Target, a Sphingobacterium ferredoxin (possibly one domain of it): MILNANKLVAMKVRQVLIFKSSVKTKDKKNFLMQLVKTHLPQVQDATVDLDDEDAIFRFETEECCVDYLTNFLRSYGIQVDFLDRFVVA

Starting binder, a nanobody: QVQLQESGGGLVQAGGSLRLSCAASGTTSSTYLTGWYRQAPGKQREWVAGIFSNGITGYADFVKGRFTISRDNAKNTVFLQMNSLKPEDTAVYYCNRTEPGVRGPDSPWGKGTQVTVSS

This is the structural model for those sequences.
């Protein structure tokens, strides 16, 4: 159900999605970043923190389904687990 | 329309090597991602490795350094060098190529190339 569709359809909400990821090496990070650049054009920004033990993947977008992104990345051997979402002003 | 031709499969003893080729023809972009996938009987198709046209590569964890993906852009061909083969590597191997503006591996799959590893 679209909540108050007349208000929400006219406005895109920028959000940050936070994932735990399987990206533990510089080579895997390079592959993921290239994949985002070429195949996920709806992304405003993306980062991976290789210094974090959970390899936190941060994904900023106005249009993205968490399930779609999770399945898409898994089809390229990248495991992610959704942790949290924030709206950005 | 891009057409893909897989080749290089066959029967090999465990510990042996094979080199798979994925030749692309038709309208091709200089920017692409080519992936190798495999499917054993009764199992889901799984990603093995990928290479971007700029040379960035990725591998599934089960590869563990045994396979190497590479490309020859002049020949529009991507290769999978498979070393230290094990019986569990037995599968039909498929390549799939995506380009900017083309979504995902929903493109039609070819016939693939059979790899059989005997013990």
């Amino acid at each position: 159900m679209i909540l108050n569709a007349n208000k929400l359809v006219a406005m895109k909400v920028r959000q940050v999605l936070i994932f735990k990821s399987s990206v533990k090496t510089k080579d895997k990070k390079n592959f993921l970043m290239q994949l985002v650049k070429t195949h996920l054009p709806q992304v405003q920004d993306a980062t991976v923190d290789l210094d974090d033990e959970d390899a936190i993947f941060r994904f900023e977008t106005e249009e993205c389904c968490v399930d779609y992104l999770t399945n898409f990345l898994r089809s390229y051997g990248i495991q992610v687990d959704f942790l949290d979402r924030f709206v950005v002003a | 329309q891009v057409q893909l031709q897989e080749s290089g499969g066959g029967l090999v003893q465990a510990g042996g090597s094979l080199r798979l080729s994925c030749a692309a023809s038709g309208t091709t972009s200089s920017t692409y991602l080519t992936g190798w996938y495999r499917q054993a009987p009764g199992k889901q198709r799984e990603w093995v490795a990928g290479i971007f046209s700029n040379g960035i590569t990725g591998y599934a964890d089960f590869v563990k350094g045994r396979f190497t993906i590479s490309r020859d852009n002049a020949k529009n061909t991507v290769f999978l060098q498979m070393n230290s083969l094990k019986p569990e590597d037995t599968a039909v191997y498929y390549c799939n190529r995506t380009e900017p503006g083309v979504r995902g591996p929903d493109s039609p799959w070819g016939k693939g190339t059979q790899v059989t590893v005997s013990s």

Numbering runs sequentially along each chain, with no antibody scheme. Structures and binding changes here are computed predictions, not observations.

The site is mostly helical: target D27, K28, N30, F31, Q34, L35, T38, H39, S75 and Y76, plus loop residues P41 and G77. At the start, binder L33, W47, F52 and I56 surround target F31. Binder N54 and T98 hydrogen-bond to target Q34 and H39 respectively, and binder D61 forms a salt bridge with target K28.

The first design changes F to G at position 52 in CDR2, removing a ring that lies against target F31, Q34 and L35. Per the model, this probably impairs recognition of the target severely. No reliable pose emerges, perhaps because glycine leaves a hydrophobic patch uncovered.

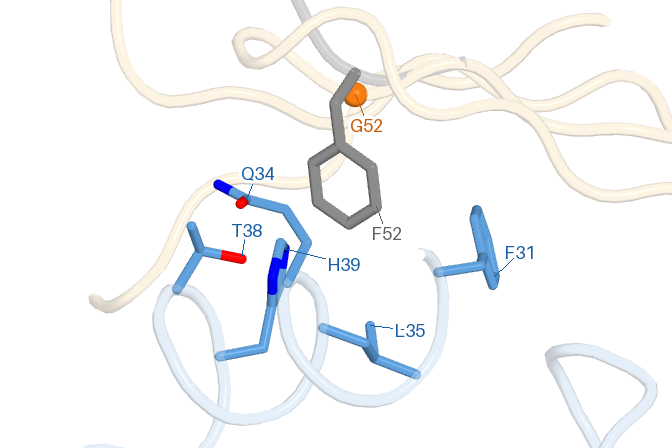
F to G at 52, overlaid on the earlier pose, with the old side chain gray, the new orange, and target F31, Q34 and L35 blue. Each close-up shows one of several predicted models, with close polar atoms joined by dashes; the text goes by what most predictions agree on, which may be fewer bonds.

Next come L to M at position 33 in CDR1 and G to F at position 58 in CDR2. The leucine contacts target F31, H39 and Y76, while the glycine grazes F31. Together, the mutations give a predicted affinity that is badly compromised. The pose is uncertain; a ring at 58 may crowd the interface, but either mutation could be responsible.

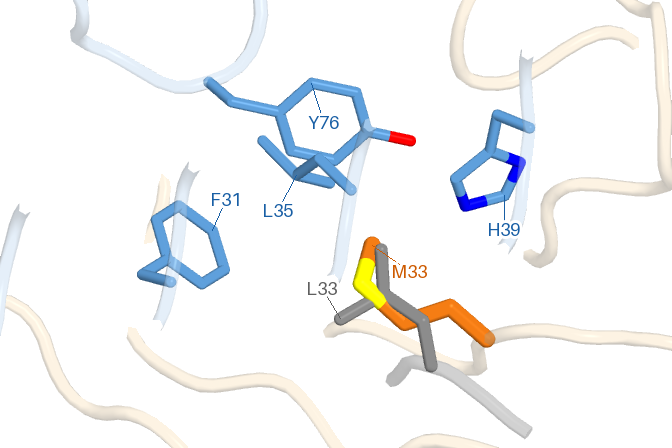
L to M at 33, with target F31, H39 and Y76.

Another design pairs G to D at position 50 with I to L at position 56, both in CDR2. The glycine skims target F31, and the isoleucine meets N30, F31 and Q34. Modelled binding suffers greatly, with no dependable placement. Burying a charge beside that ring could be costly, though the leucine's share is unknown.

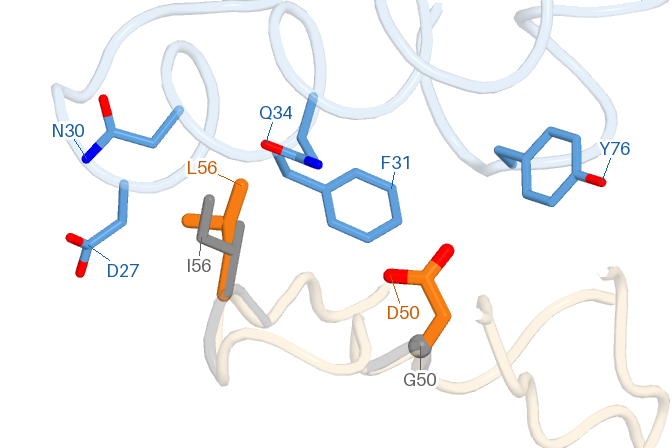
G to D at 50 and I to L at 56, overlaid near target N30, F31 and Q34.

L to G at position 33 and G to N at position 58 alter two more neighbours of target F31. Compared with the best design so far, the pair is predicted to reduce affinity sharply. The binder has no clear pose, possibly from lost hydrophobic contact, a polar group beside the ring, or both.

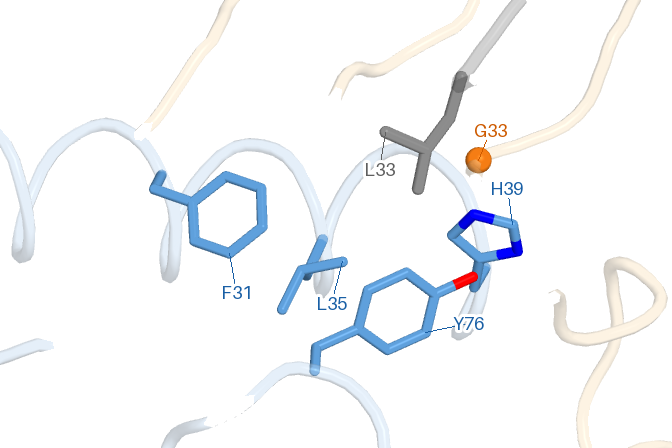
L to G at 33, with target F31, H39 and Y76.

The same neighbours of target F31 then take L to S at position 33 and G to D at position 58. This binder is expected to underperform the best design so far by a wide margin. Its placement is unresolved, and both polar replacements seem ill suited to an aromatic surface.

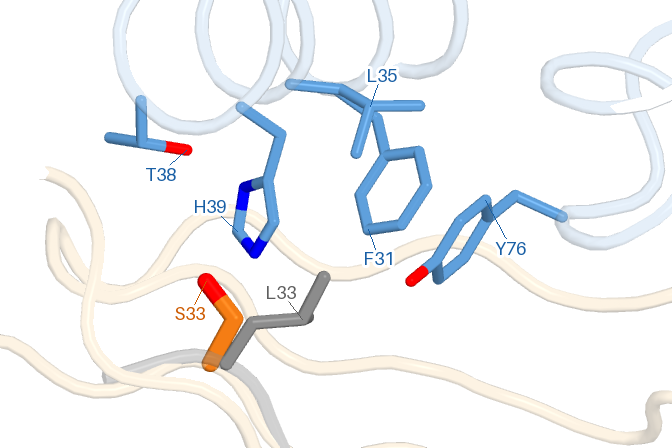
L to S at 33, overlaid near target F31, H39 and Y76.

L to R at position 33 alone replaces the leucine touching target F31, H39 and Y76. The model suggests a major loss of recognition. No convincing pose forms, plausibly because a long, charged side chain fits poorly among these rings.

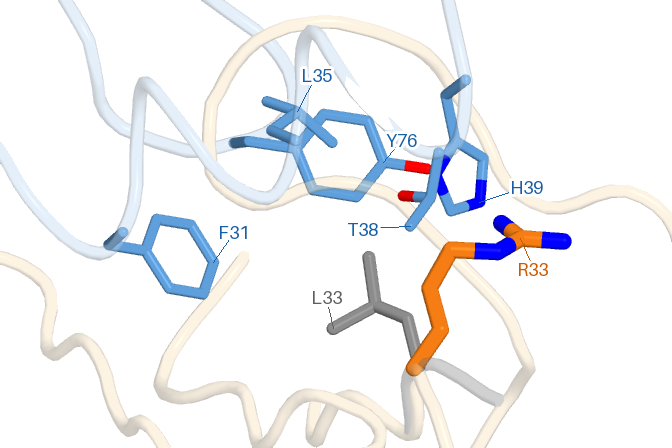
L to R at 33, overlaid near target F31, H39 and Y76.

F to P at position 52 comes with G to T at position 104 in CDR3. The phenylalanine covers target F31, Q34 and L35, and the glycine brushes Y76. Predicted affinity is heavily compromised, and the pose is unreliable. Proline may lack the reach or distort CDR2, although the threonine could contribute.

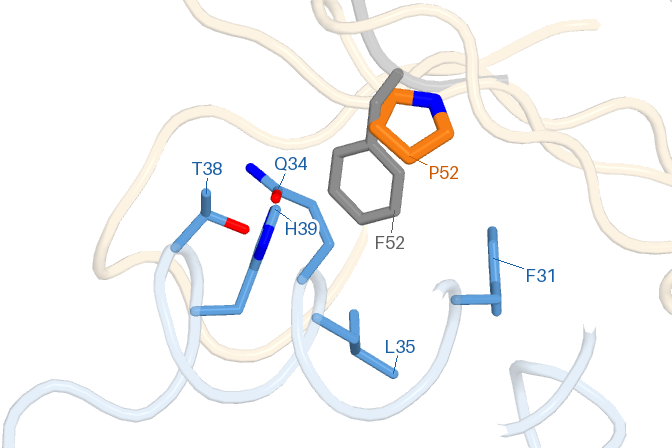
F to P at 52, overlaid near target F31, Q34 and L35.

F to I at position 52 puts a branched side chain where the ring meets target F31, Q34 and L35. Computed binding is essentially unaffected. Isoleucine keeps those contacts and adds target T38. Binder L33 and Y37 gain hydrogen bonds, while binder I56 loses target N30. Hydrophobic bulk apparently matters more here than aromaticity. The starting design stays the best so far.

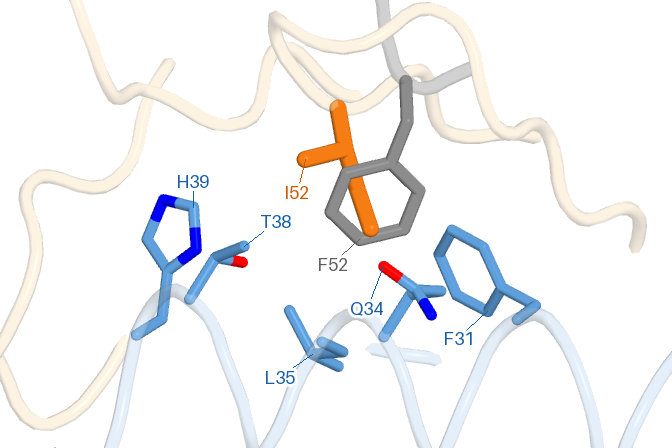
F to I at 52, with target F31, Q34, L35 and T38.

P to R at position 105 replaces a CDR3 residue that only skirts target Y76. It is predicted to roughly preserve affinity and is not kept. Arginine finds no lasting partner, suggesting a peripheral position, and binder I56 again loses target N30.

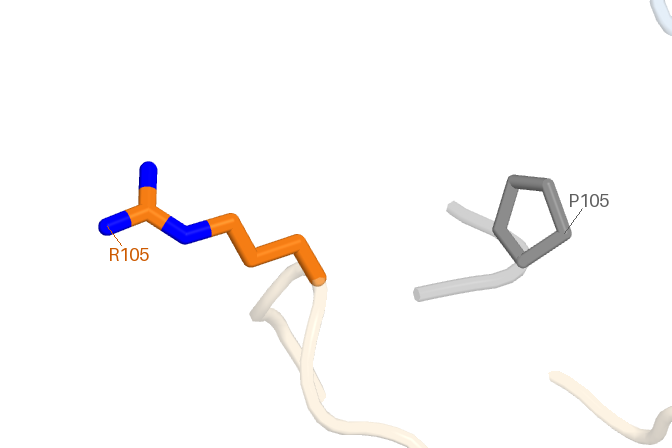
P to R at 105, with the old binder overlaid and no target residue close enough to draw.

G to H at position 50 adds a ring where glycine lightly touches target F31. This binder is expected to fall far short of the best design so far. It has no trustworthy pose; as with aspartate, there may be too little room for the side chain.

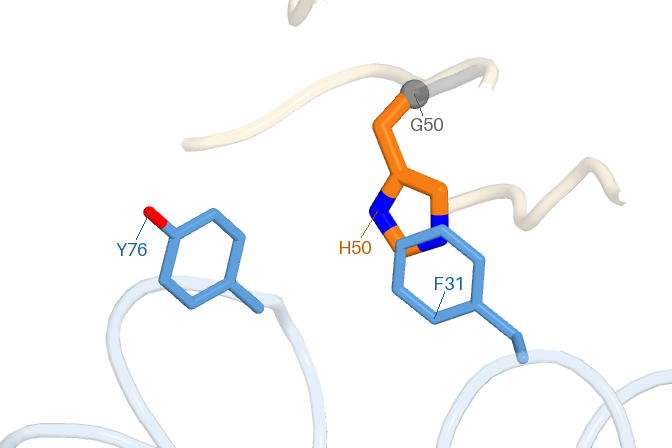
G to H at 50, overlaid near target F31 and Y76.

I to A at position 56 accompanies P to M at position 100 in CDR3. The isoleucine rests on target N30, F31 and Q34, and the proline grazes T38. Per the model, recognition is probably much impaired. The pose is undefined: alanine may cover too little, or losing proline may loosen CDR3.

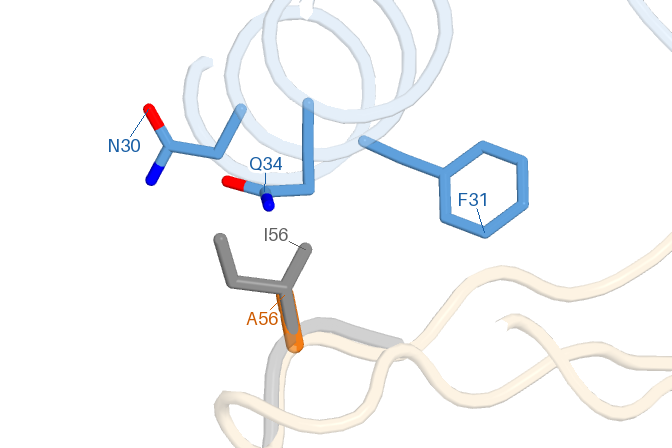
I to A at 56, overlaid near target N30, F31 and Q34.

T to S at position 57 trims a CDR2 residue in faint contact with target D27 and F31. Predicted affinity is about conserved. Serine makes the same light contacts, so the methyl group seems dispensable. The mutation is not carried forward.

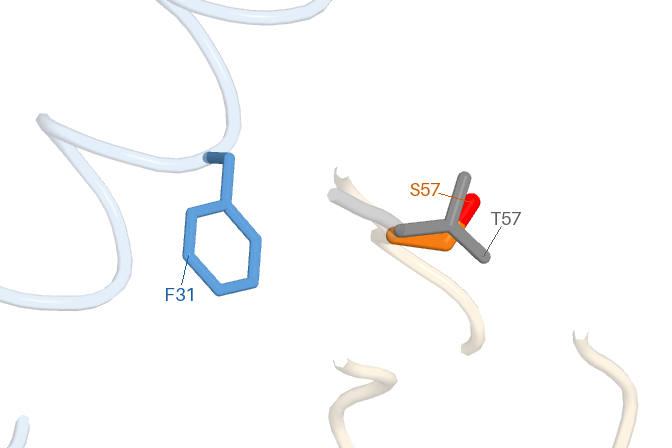
T to S at 57, with target F31.

N to Y at position 54 in CDR2 and T to N at position 98 in CDR3 replace the hydrogen-bond partners of target Q34 and H39. Modelled binding suffers. Tyrosine merely brushes target Q34 and T38, and asparagine leans on H39 without bonding. The two lost bonds likely outweigh a new one from binder Y37 to the backbone of target S75.

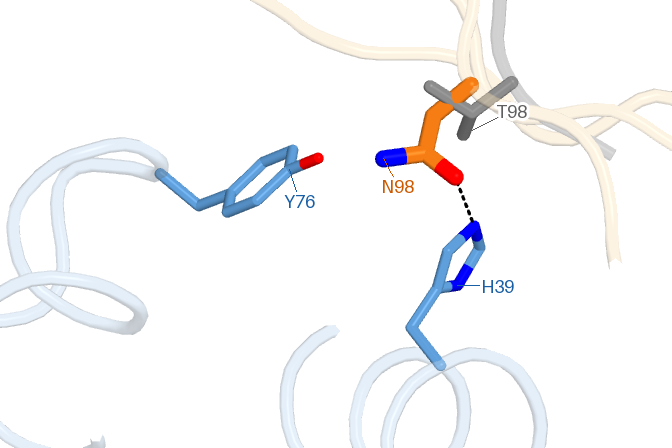
T to N at 98, with target H39 and Y76.

G to P at position 101 alters a CDR3 residue with no persistent target contact. It is predicted to enhance affinity, making this the best design so far. The proline also stays clear of the target, but neighbouring binder P100 now settles against target T38. A stiffer loop may hold that neighbour in place.

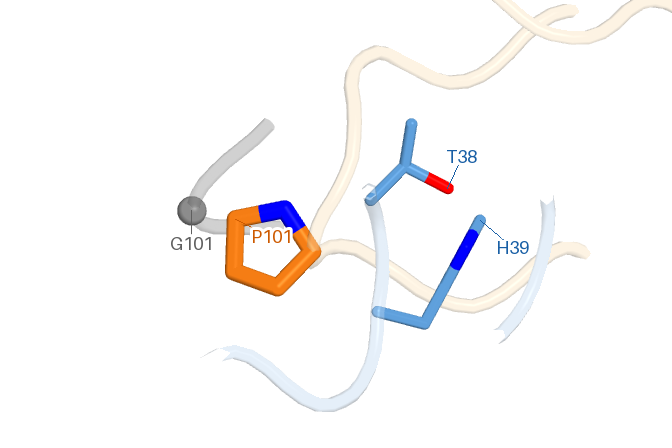
G to P at 101, with target T38 and H39.

On that background, R to L at position 103 replaces a CDR3 residue that skims target Y68, F72 and Y76. This binder is expected to underperform the best design so far. Leucine lies against target H39 instead; the contacts do not clearly explain the decline.

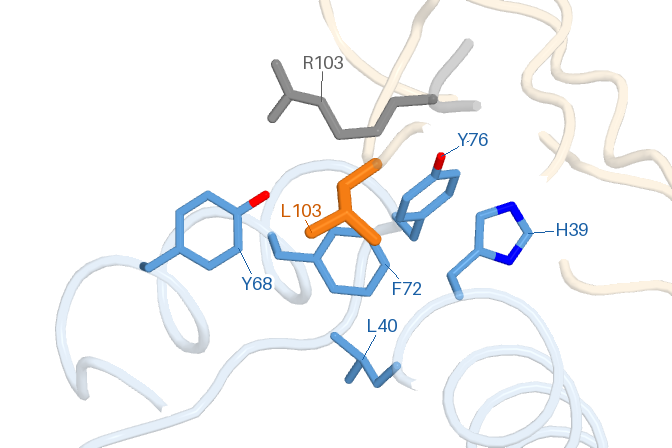
R to L at 103, with target H39, Y68, F72 and Y76.

The next design combines I to V at position 56 with T to E at position 98. The isoleucine contacts target N30, F31 and Q34, while the threonine has no stable contact in this background. The model indicates enhanced recognition, and both mutations are kept. Valine retains target N30 and F31, and glutamate hydrogen-bonds to target H39 and Y76 and lies against Y76. Its reach is a plausible reason, but neither mutation is tested alone.

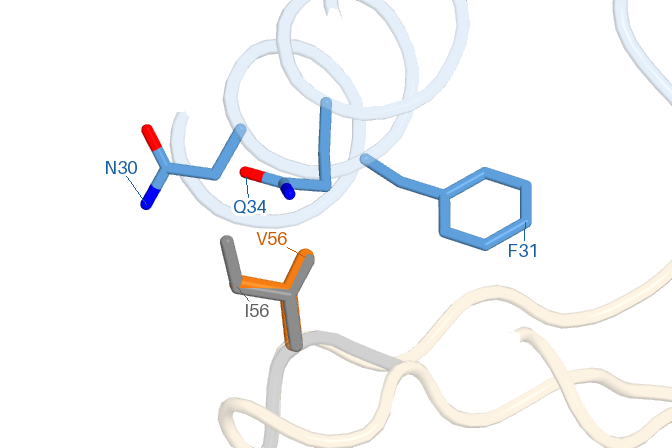
I to V at 56, with target N30, F31 and Q34.

L to I at position 33 and P to K at position 100 change residues now resting on target Y76 and T38 respectively. Predicted affinity is compromised. Isoleucine keeps target Y76 and adds F31, whereas lysine makes no lasting contact. Losing the proline's contact and rigidity may be the cost, though the two effects are not separated.

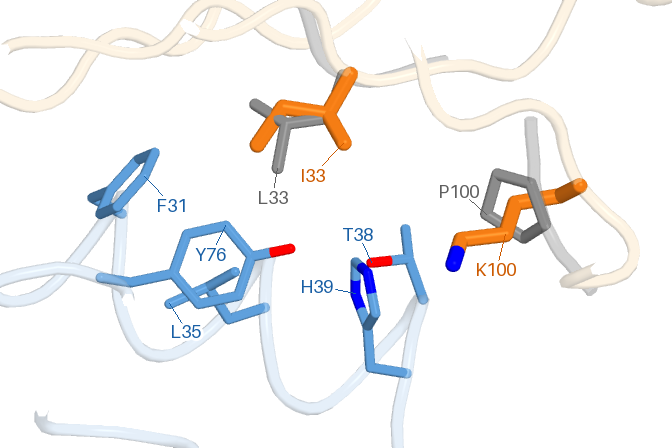
L to I at 33 and P to K at 100, with target F31, T38 and Y76.

G to M at position 58 is paired with E to T at position 98. The glycine just reaches target F31, and the glutamate bonds to H39 and Y76. Computed binding suffers greatly. Methionine contacts target K28, F31 and I78, threonine still bonds to H39 and Y76, and binder V102 gains a backbone bond to H39. However, binder W47, F52 and V56 lose target F31, T38 and N30 respectively. Methionine may wedge the surfaces apart, although removing glutamate could also matter.

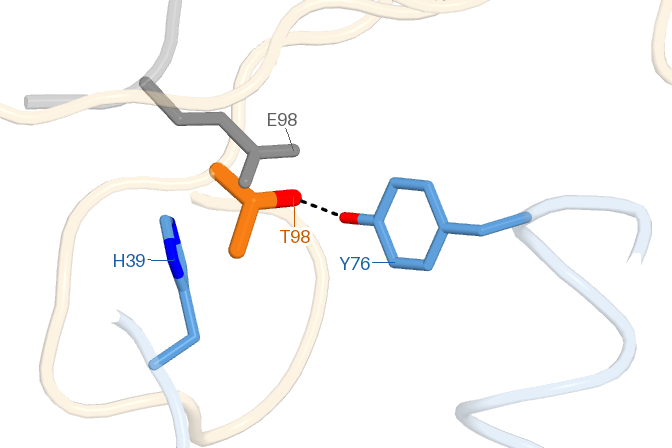
E to T at 98, with target H39 and Y76.

The best design overall carries I to V at position 56, T to E at position 98 and G to P at position 101. It is predicted to bind far better than the start, with moderate confidence in its interface.

Final sequence: QVQLQESGGGLVQAGGSLRLSCAASGTTSSTYLTGWYRQAPGKQREWVAGIFSNGVTGYADFVKGRFTISRDNAKNTVFLQMNSLKPEDTAVYYCNREEPPVRGPDSPWGKGTQVTVSS

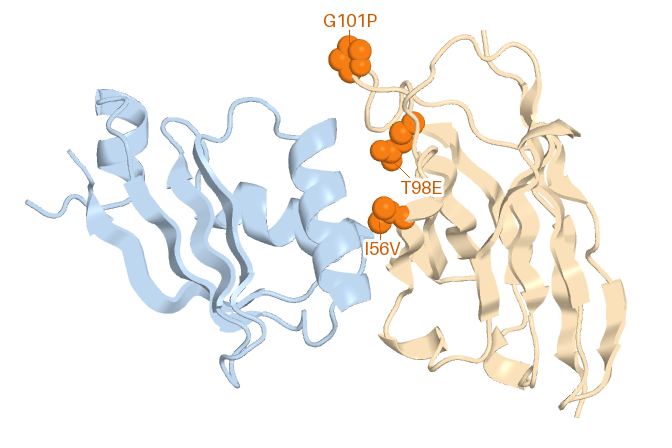
The final complex, with the target pale blue, the binder pale orange and the changed side chains as orange spheres.

The predictions favor hydrophobic binder side chains around target F31, L35 and Y76: leucine at 33, tryptophan at 47, phenylalanine or isoleucine at 52, and valine or isoleucine at 56. Polar partners border this core, with binder N54 meeting target Q34, binder E98 meeting target H39 and Y76, and binder D61 meeting target K28, although D61 and W47 are never varied. In CDR3, the model prefers prolines at 100 and 101 beside target T38, and arginine at 103, which ends up bonding to the backbone of target H39.

The predictions argue against a charge at 33 or stripping the bulk from 52. They also favor keeping glycine at 50 and 58: every design replacing either is predicted to bind far worse, although 58 is never changed alone.